Design review of a 65-residue minibinder against a YbaK-type domain

The target is the YbaK/aminoacyl-tRNA synthetase-associated domain-containing protein from Micrococcales.

Target sequence: MPSLEGNLSWAPIAERLDDVAKPVADAVNTVPSARVAIIDPHLADTAAFCDAYDVDPAASANCVVVTGRRGETKTTAAVLVLATDKADINGVVRRHLGARKISFADQSETEVESGMVRGGITPVGLPSDWKLLIDERVVERGEVLVGGGVRGAKIIVDAAELAGLPQAEVLTLAMTEETS
Starting binder: MDEELRRRKRELLERMRRRVRGFRDRDAASRYGYREIERFEERYGDDDDEADNYLATILQERFGF

Here is the predicted structure of the unmutated complex.
Amino acid sequence: MPSLEGNLSWAPIAERLDDVAKPVADAVNTVPSARVAIIDPHLADTAAFCDAYDVDPAASANCVVVTGRRGETKTTAAVLVLATDKADINGVVRRHLGARKISFADQSETEVESGMVRGGITPVGLPSDWKLLIDERVVERGEVLVGGGVRGAKIIVDAAELAGLPQAEVLTLAMTEETS
Amino acid sequence: MDEELRRRKRELLERMRRRVRGFRDRDAASRYGYREIERFEERYGDDDDEADNYLATILQERFGF
């Protein structure tokens, strides 16, 4: 039966700082209740991960990085929605950023700027000049599973701790199946 | 000429949708799409956001995020 913890061994983040990306480890005090599990880095992608470790996909959140542009202004945002949802990038996110155009951030550029790797990008330890946009359904879930900034670790984090970050905003970001 | 621009833009959108389906890598698909939009805007002087927003939509559909 799938669960938040699956069949992994979880430990407080303070005990596993060497197992996550440097910027994640440096942000440990922002997420004091976070827990870390070591995983097979070949299984870091959400679907493979949940299947391999018996994790409920509805407990996982995807962290998608976007760039919004208006004239000379460029805004980078990490968008956090449940893995079973899709973020309304063209509507809500673009408008919230005040952007005329929005695009998904270049992955190599994202890795350099964040100090994280593809498949491990996480809301914990983001550059302070990036916005963090959190879907209200992530907050309503409570604890959610996110990346560790590397492919070899996952983090369970209390979404309330993420929402408390100075760069964070909680919005209705997920597209709804019902349109009325 | 506005009608011609609309036709060429529709062709761009259709081409991007077809070609994105053939990519296995999201970053490669994204680079392809944004490059095509830049070339279109450079060639025709168009700078609205329709193509960029459409590309984001088809990337989300293709890669499930």

Nothing here was measured: the structures are modelled, and every verdict of better or worse rests on scores computed from them.

The first step takes the starting design as the baseline and makes three edits, R26F and Y34E in helix 2 and Q60A in helix 3. If they are introduced together, binding to the target is predicted to improve, so the trio becomes the new baseline. Arg26 only grazed the target's Val64 and Gln107, whereas Phe26 packs on the target's Phe104. Tyr34 gives up its packing on Ser103 and its hydrogen bond to the backbone of Phe104, and Glu34 touches nothing steadily. Ala60 keeps the packing on Phe104 but loses Gln60's hydrogen bond to the backbone of Ala87. The pose shifts, and the binder's Asn53 now hydrogen-bonds to the backbone of the target's Arg100 and Ile102. Salt bridges from Asp25 to Arg118 and from Glu41 to Lys101 disappear. A plausible reason for the gain is the aromatic contact at 26 together with Asn53's new bonds, but the three edits cannot be separated.

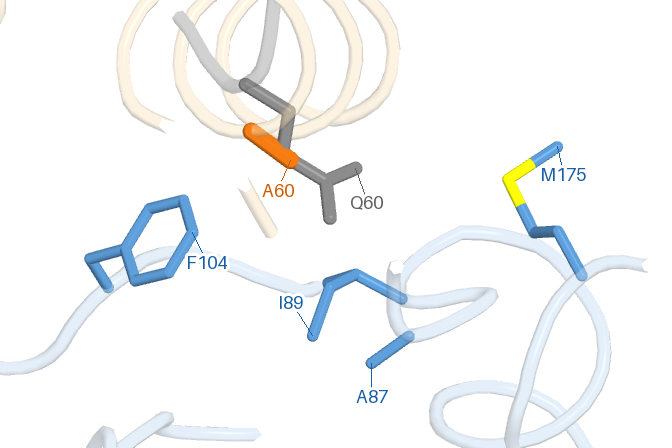
Q60A in close-up, with the old side chain gray, the new one orange and the target's residues blue, including Ala87 and Phe104. Throughout, dashed lines are the polar contacts of just the one model drawn; the text follows the consensus of the predictions, so the two can differ.

The second step pairs N53D with A56L, both in helix 3. The computed interface is likely much worse than the baseline's, which stays in place. Asn53 had packed on the target's Asn90 and bonded to the backbone of Arg100 and Ile102; Asp53 keeps only Asn90. Leu56 reaches more of the target than Ala56 did, packing on Ile89, Asn90, Ser103 and Phe104 rather than on Ile102. The added greasy contact apparently does not repay the lost hydrogen bonds, though the pose also shifts.

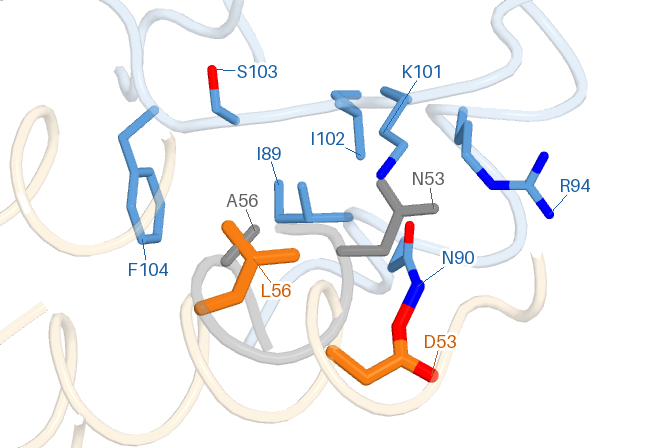
N53D and A56L beside the target's Asn90, Ile102, Ser103 and Phe104.

The third step combines D52V in helix 3 with F65L in the C-terminal loop. The change seems to help, by prediction, and both edits enter the baseline. Asp52 had a salt bridge to the target's Lys101; Val52 still packs on that residue, without the charge. Leu65 keeps Phe65's packing on Phe104 but not its contact with Val64. Meanwhile the binder's Asp47 picks up a salt bridge to Lys101, which may make up for the charge removed at 52.

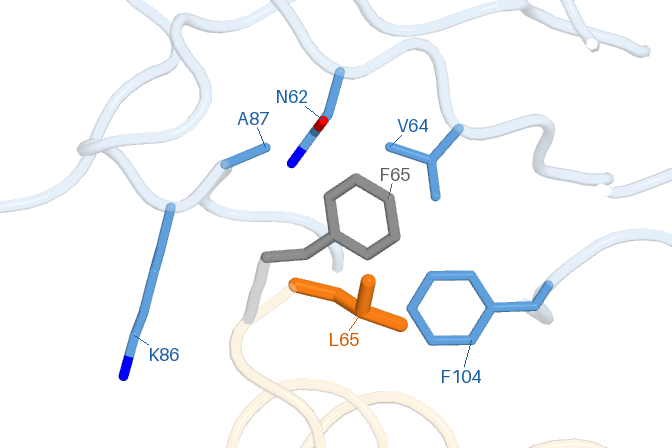
F65L near the target's Val64 and Phe104.

The fourth step tries D49Y in helix 3 with G64Y in the loop near the C-terminus. With both, the overall complex seems much more loosely bound in the model, and the baseline stands. Asp49 packs on the target's Arg100 and Lys101 and forms a salt bridge with Arg100. Tyr49 still packs on both but has no negative charge to offer, a likely cost beside two basic residues. Tyr64 gains packing on Lys86, while the pose shifts and Asp47 loses its salt bridge to Lys101.

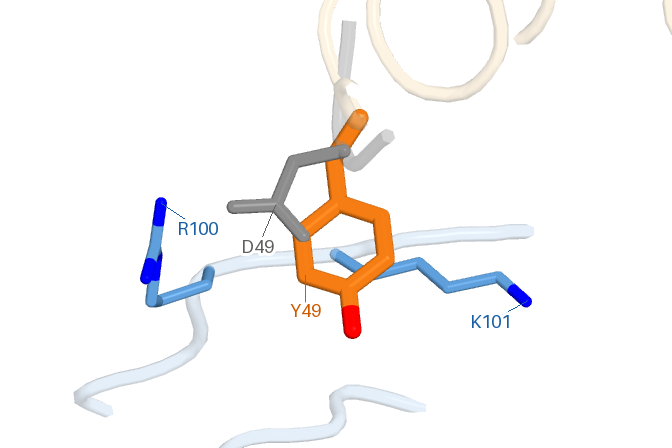
D49Y against the target's Arg100 and Lys101.

The fifth step makes two edits in helix 3, V52A and N53F. Together they seem to diminish predicted affinity severely, and neither is kept. The model no longer places the binder reliably, so the new side chains' contacts cannot be read. What is at stake is Val52's packing on the target's Lys101 and Asn53's contacts with Asn90, Arg100 and Ile102. Phenylalanine's side chain cannot hydrogen-bond as asparagine's does, which may be part of the trouble.

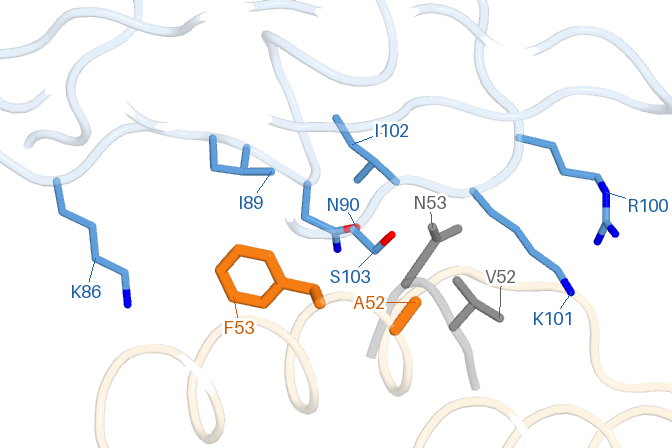
V52A and N53F by the target's Asn90, Arg100, Lys101 and Ile102.

The sixth step brings E14R in helix 1 together with V52H and A56L in helix 3. My guess, from the prediction, is that this set weakens binding badly; the baseline is unchanged. Residue 14 touches nothing steadily before or after. His52 packs on the target's Lys101, as Val52 did. Leu56 spreads over Ile89, Asn90, Ile102, Ser103 and Phe104, yet Asn53 loses its hydrogen bonds to the backbone of Arg100 and Ile102. The bulkier residue at 56 may be what disturbs them.

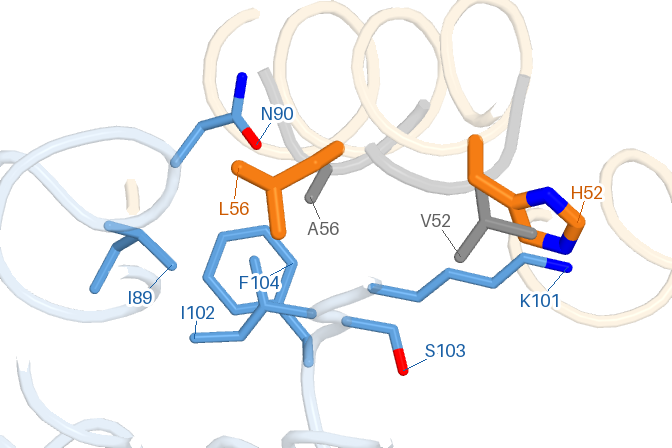
V52H and A56L with the target's Lys101, Ile102 and Phe104.

The seventh step edits helix 2 twice, with F26L and S30R. If both are introduced, binding to the target is predicted to improve by a wide margin, and they join the baseline. Leu26 keeps Phe26's packing on the target's Phe104. Ser30 had no steady contact, while Arg30 packs on Phe104 and Asp106 and forms a salt bridge with Asp106. The binder's Asp25 regains its salt bridge to Arg118 as Asp27 gives up its own, and Asp27 hydrogen-bonds to the backbone of Gln107. The new opposite-charge pair at 30 is the likeliest contributor, though F26L came with it.

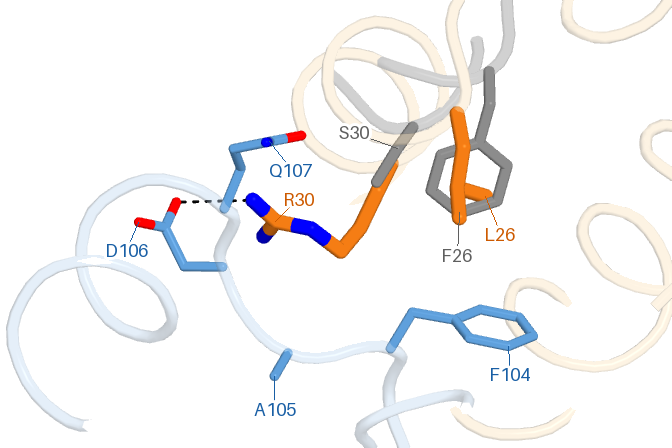
F26L and S30R near the target's Phe104 and Asp106.

The eighth step joins I37V in helix 2 to N53S in helix 3. The computed interface is likely far worse than the baseline's, so neither is adopted. Residue 37 has no steady contact in either form, which points towards 53. Ser53 keeps only a hydrogen bond from its own backbone to the target's Asn90, and the side-chain bonds to the backbone of Arg100 and Ile102 are gone. Serine is probably too short to replace them. Salt bridges from Asp25 and Asp47 vanish as well.

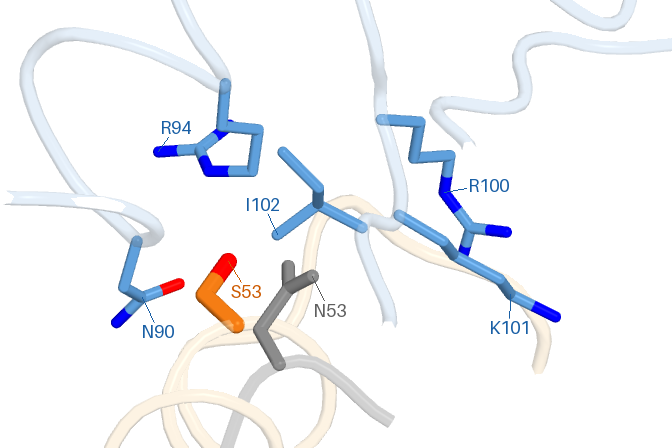
N53S beside the target's Asn90, Arg100 and Ile102.

The ninth step changes D25L in the loop before helix 2, and N53Y and T57Q in helix 3. The change seems to hurt a great deal, by prediction, and is dropped. The binder again has no dependable placement, so only the old contacts can be discussed. Asp25 held a salt bridge to the target's Arg118, which leucine cannot form; Asn53 made its usual bonds; Thr57 only brushed Asn90. Which edit does the damage is not resolved.

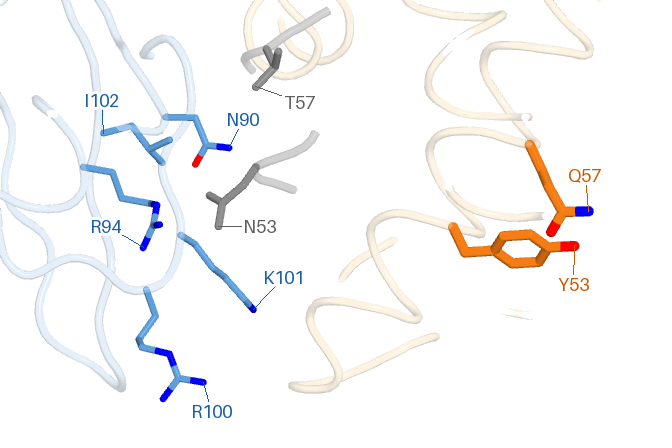
N53Y and T57Q, with the variant laid onto the earlier design's pose, near the target's Asn90, Arg100 and Ile102.

The tenth step keeps Asn53 and tests D25L with D49P. With these, the overall complex seems far more loosely bound in the model, and the baseline holds. Once more the binder's position is uncertain. Both edits remove an acid that paired with a target arginine, Asp25 with Arg118 and Asp49 with Arg100. Proline also tends to disrupt helices, and 49 lies in helix 3, so lost charge and lost fold are both possible causes.

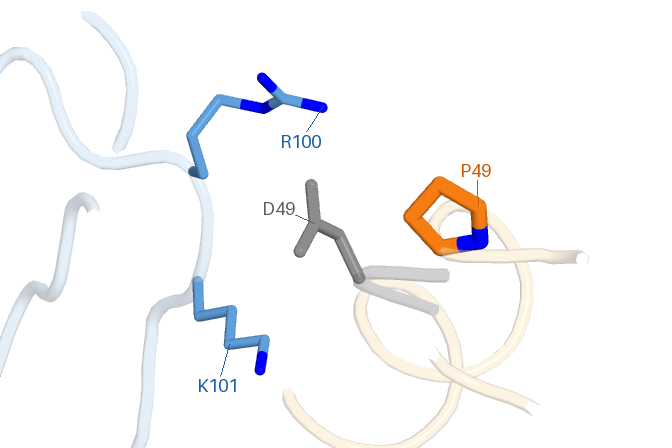
D49P, with the variant laid onto the earlier design's pose, by the target's Arg100 and Lys101.

The eleventh step puts tyrosine in two places, D25Y in the loop and E34Y in helix 2. The pair seems to diminish predicted affinity strongly and is not retained. Tyr34 does gain something, packing on and hydrogen-bonding to the target's Ser103, which Glu34 only grazed. Tyr25 has no steady contact, so the salt bridge to Arg118 is lost. That loss probably outweighs the gain at 34.

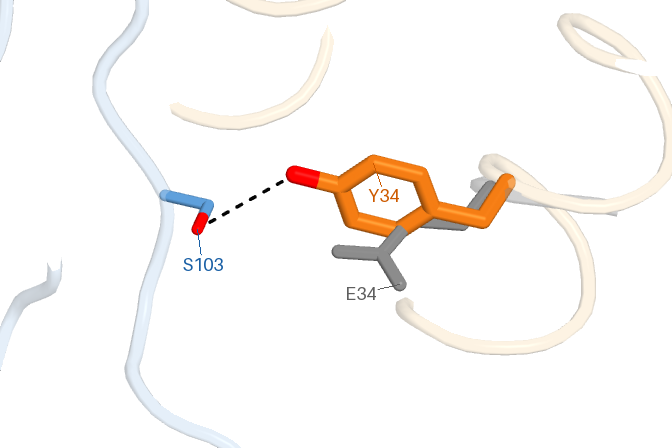
E34Y and the target's Ser103.

The twelfth step is R30K in helix 2 with L65W in the C-terminal loop. My guess, following the prediction, is that the pair weakens binding, plainly but not drastically, and the baseline remains. Lys30 still packs on the target's Phe104 but loses both the packing on Asp106 and the salt bridge to it. Trp65 widens its contact from Phe104 to Asn62, Cys63 and Val64 too. Lysine keeps the positive charge, so the lost pairing, not the charge itself, is the suspect.

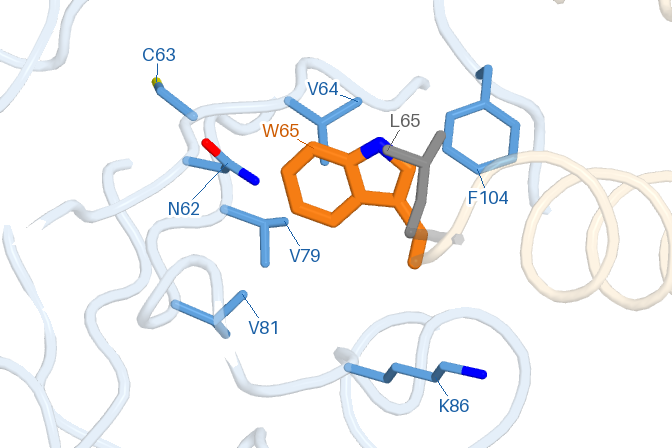
L65W among the target's Asn62, Cys63, Val64 and Phe104.

The thirteenth step tries L65W again, now with A56V in helix 3. If these are introduced, binding to the target is predicted to stay about the same, and the baseline is kept. Val56 adds packing on the target's Ser103 and Phe104 to Ala56's contact with Ile102. Trp65 packs on Asn62, Val64 and Phe104. More contact at both positions brings no visible gain, and the contacts do not explain why.

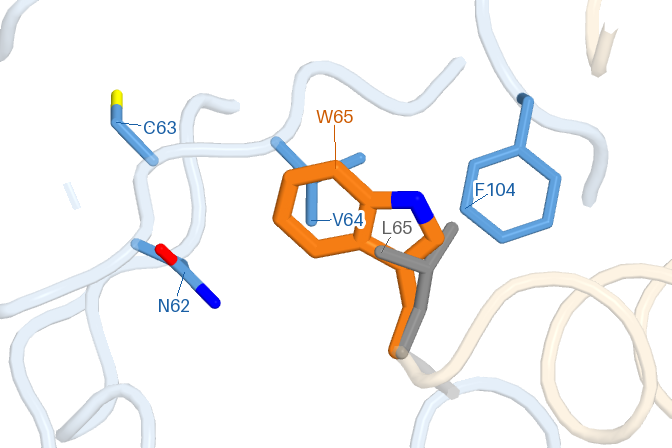
L65W near the target's Asn62, Val64 and Phe104.

The fourteenth step combines L26R in helix 2 with N53D in helix 3. The computed interface is likely much worse than the baseline's, and both edits are discarded. Arg26 loses the packing on the target's Phe104 and finds no steady contact. Asp53 forms a salt bridge with Arg94 and packs on Arg95, but in a different pose, without Asn53's former bonds. One new charge pair does not seem to make up for that.

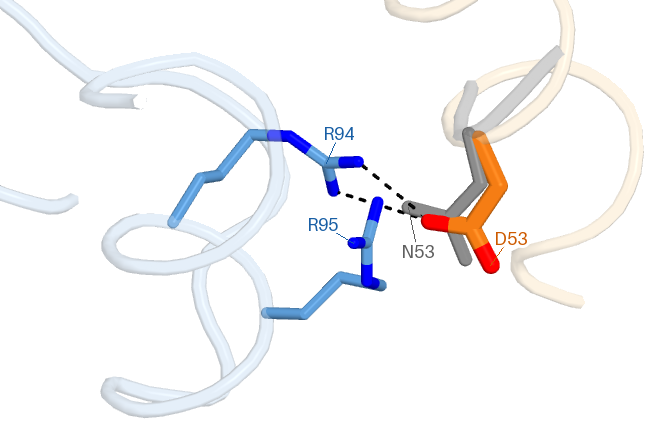
N53D near the target's Arg94 and Arg95, with the old binder laid onto the new pose.

The fifteenth step pairs D25K in the loop with A56G in helix 3. The change seems to hurt badly, by prediction, so the baseline stays. Lys25 has no steady contact, and its positive charge would be expected to repel the target's Arg118, where Asp25 formed a salt bridge. Gly56 only skims Phe104 and loses Ala56's packing on Ile102. Either edit could contribute.

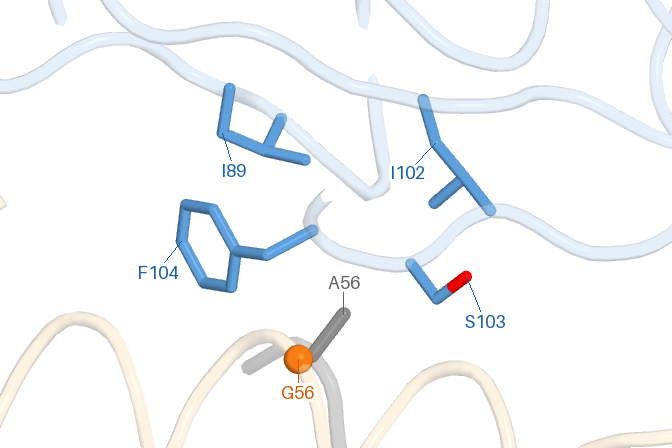
A56G beside the target's Ile102 and Phe104.

The best design overall is the baseline set at the seventh step, predicted to be far better than the start. It carries R26L, S30R, Y34E, D52V, Q60A and F65L.

Final binder: MDEELRRRKRELLERMRRRVRGFRDLDAARRYGEREIERFEERYGDDDDEAVNYLATILAERFGL

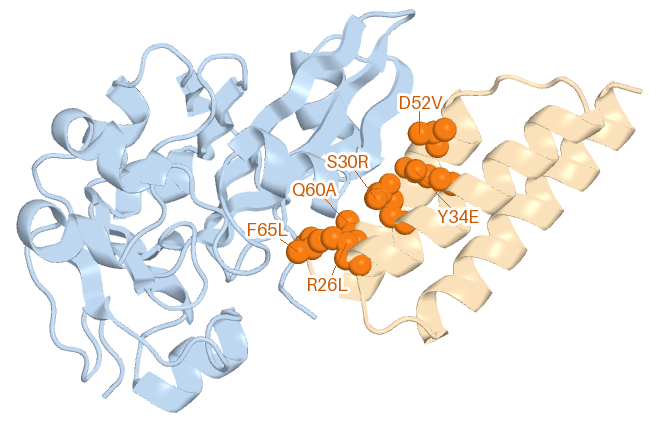
The whole final complex, target pale blue and binder pale orange, with the side chains that differ from the start shown as orange spheres.

What this target wants, as far as the predictions favor anything, is a binder that matches its charges and caps its Phe104. Asn53 is the clearest anchor: Asp, Phe, Ser and Tyr there all sit in much weaker predicted designs, and the serine case came with an edit that touches nothing. Keep a side chain that can bond to the backbone of Arg100 and Ile102. Acids suit the basic patches, with Asp49 facing Arg100, Asp47 facing Lys101 and Asp25 facing Arg118; every replacement tried at 49 or 25 accompanied a large predicted loss, though never alone. Arginine at 30 suits Asp106, and lysine looks like a poorer substitute. Around Phe104, modest nonpolar residues serve at 26, 60 and 65, and Trp65 shows no benefit. At 52, valine is favored over the original aspartate, with alanine and histidine appearing only in losing combinations. At 56, keep alanine, or perhaps valine; leucine and glycine appear only in much weaker sets. Above all, avoid buying extra contact area at the expense of Asn53's hydrogen bonds or the acidic pairings.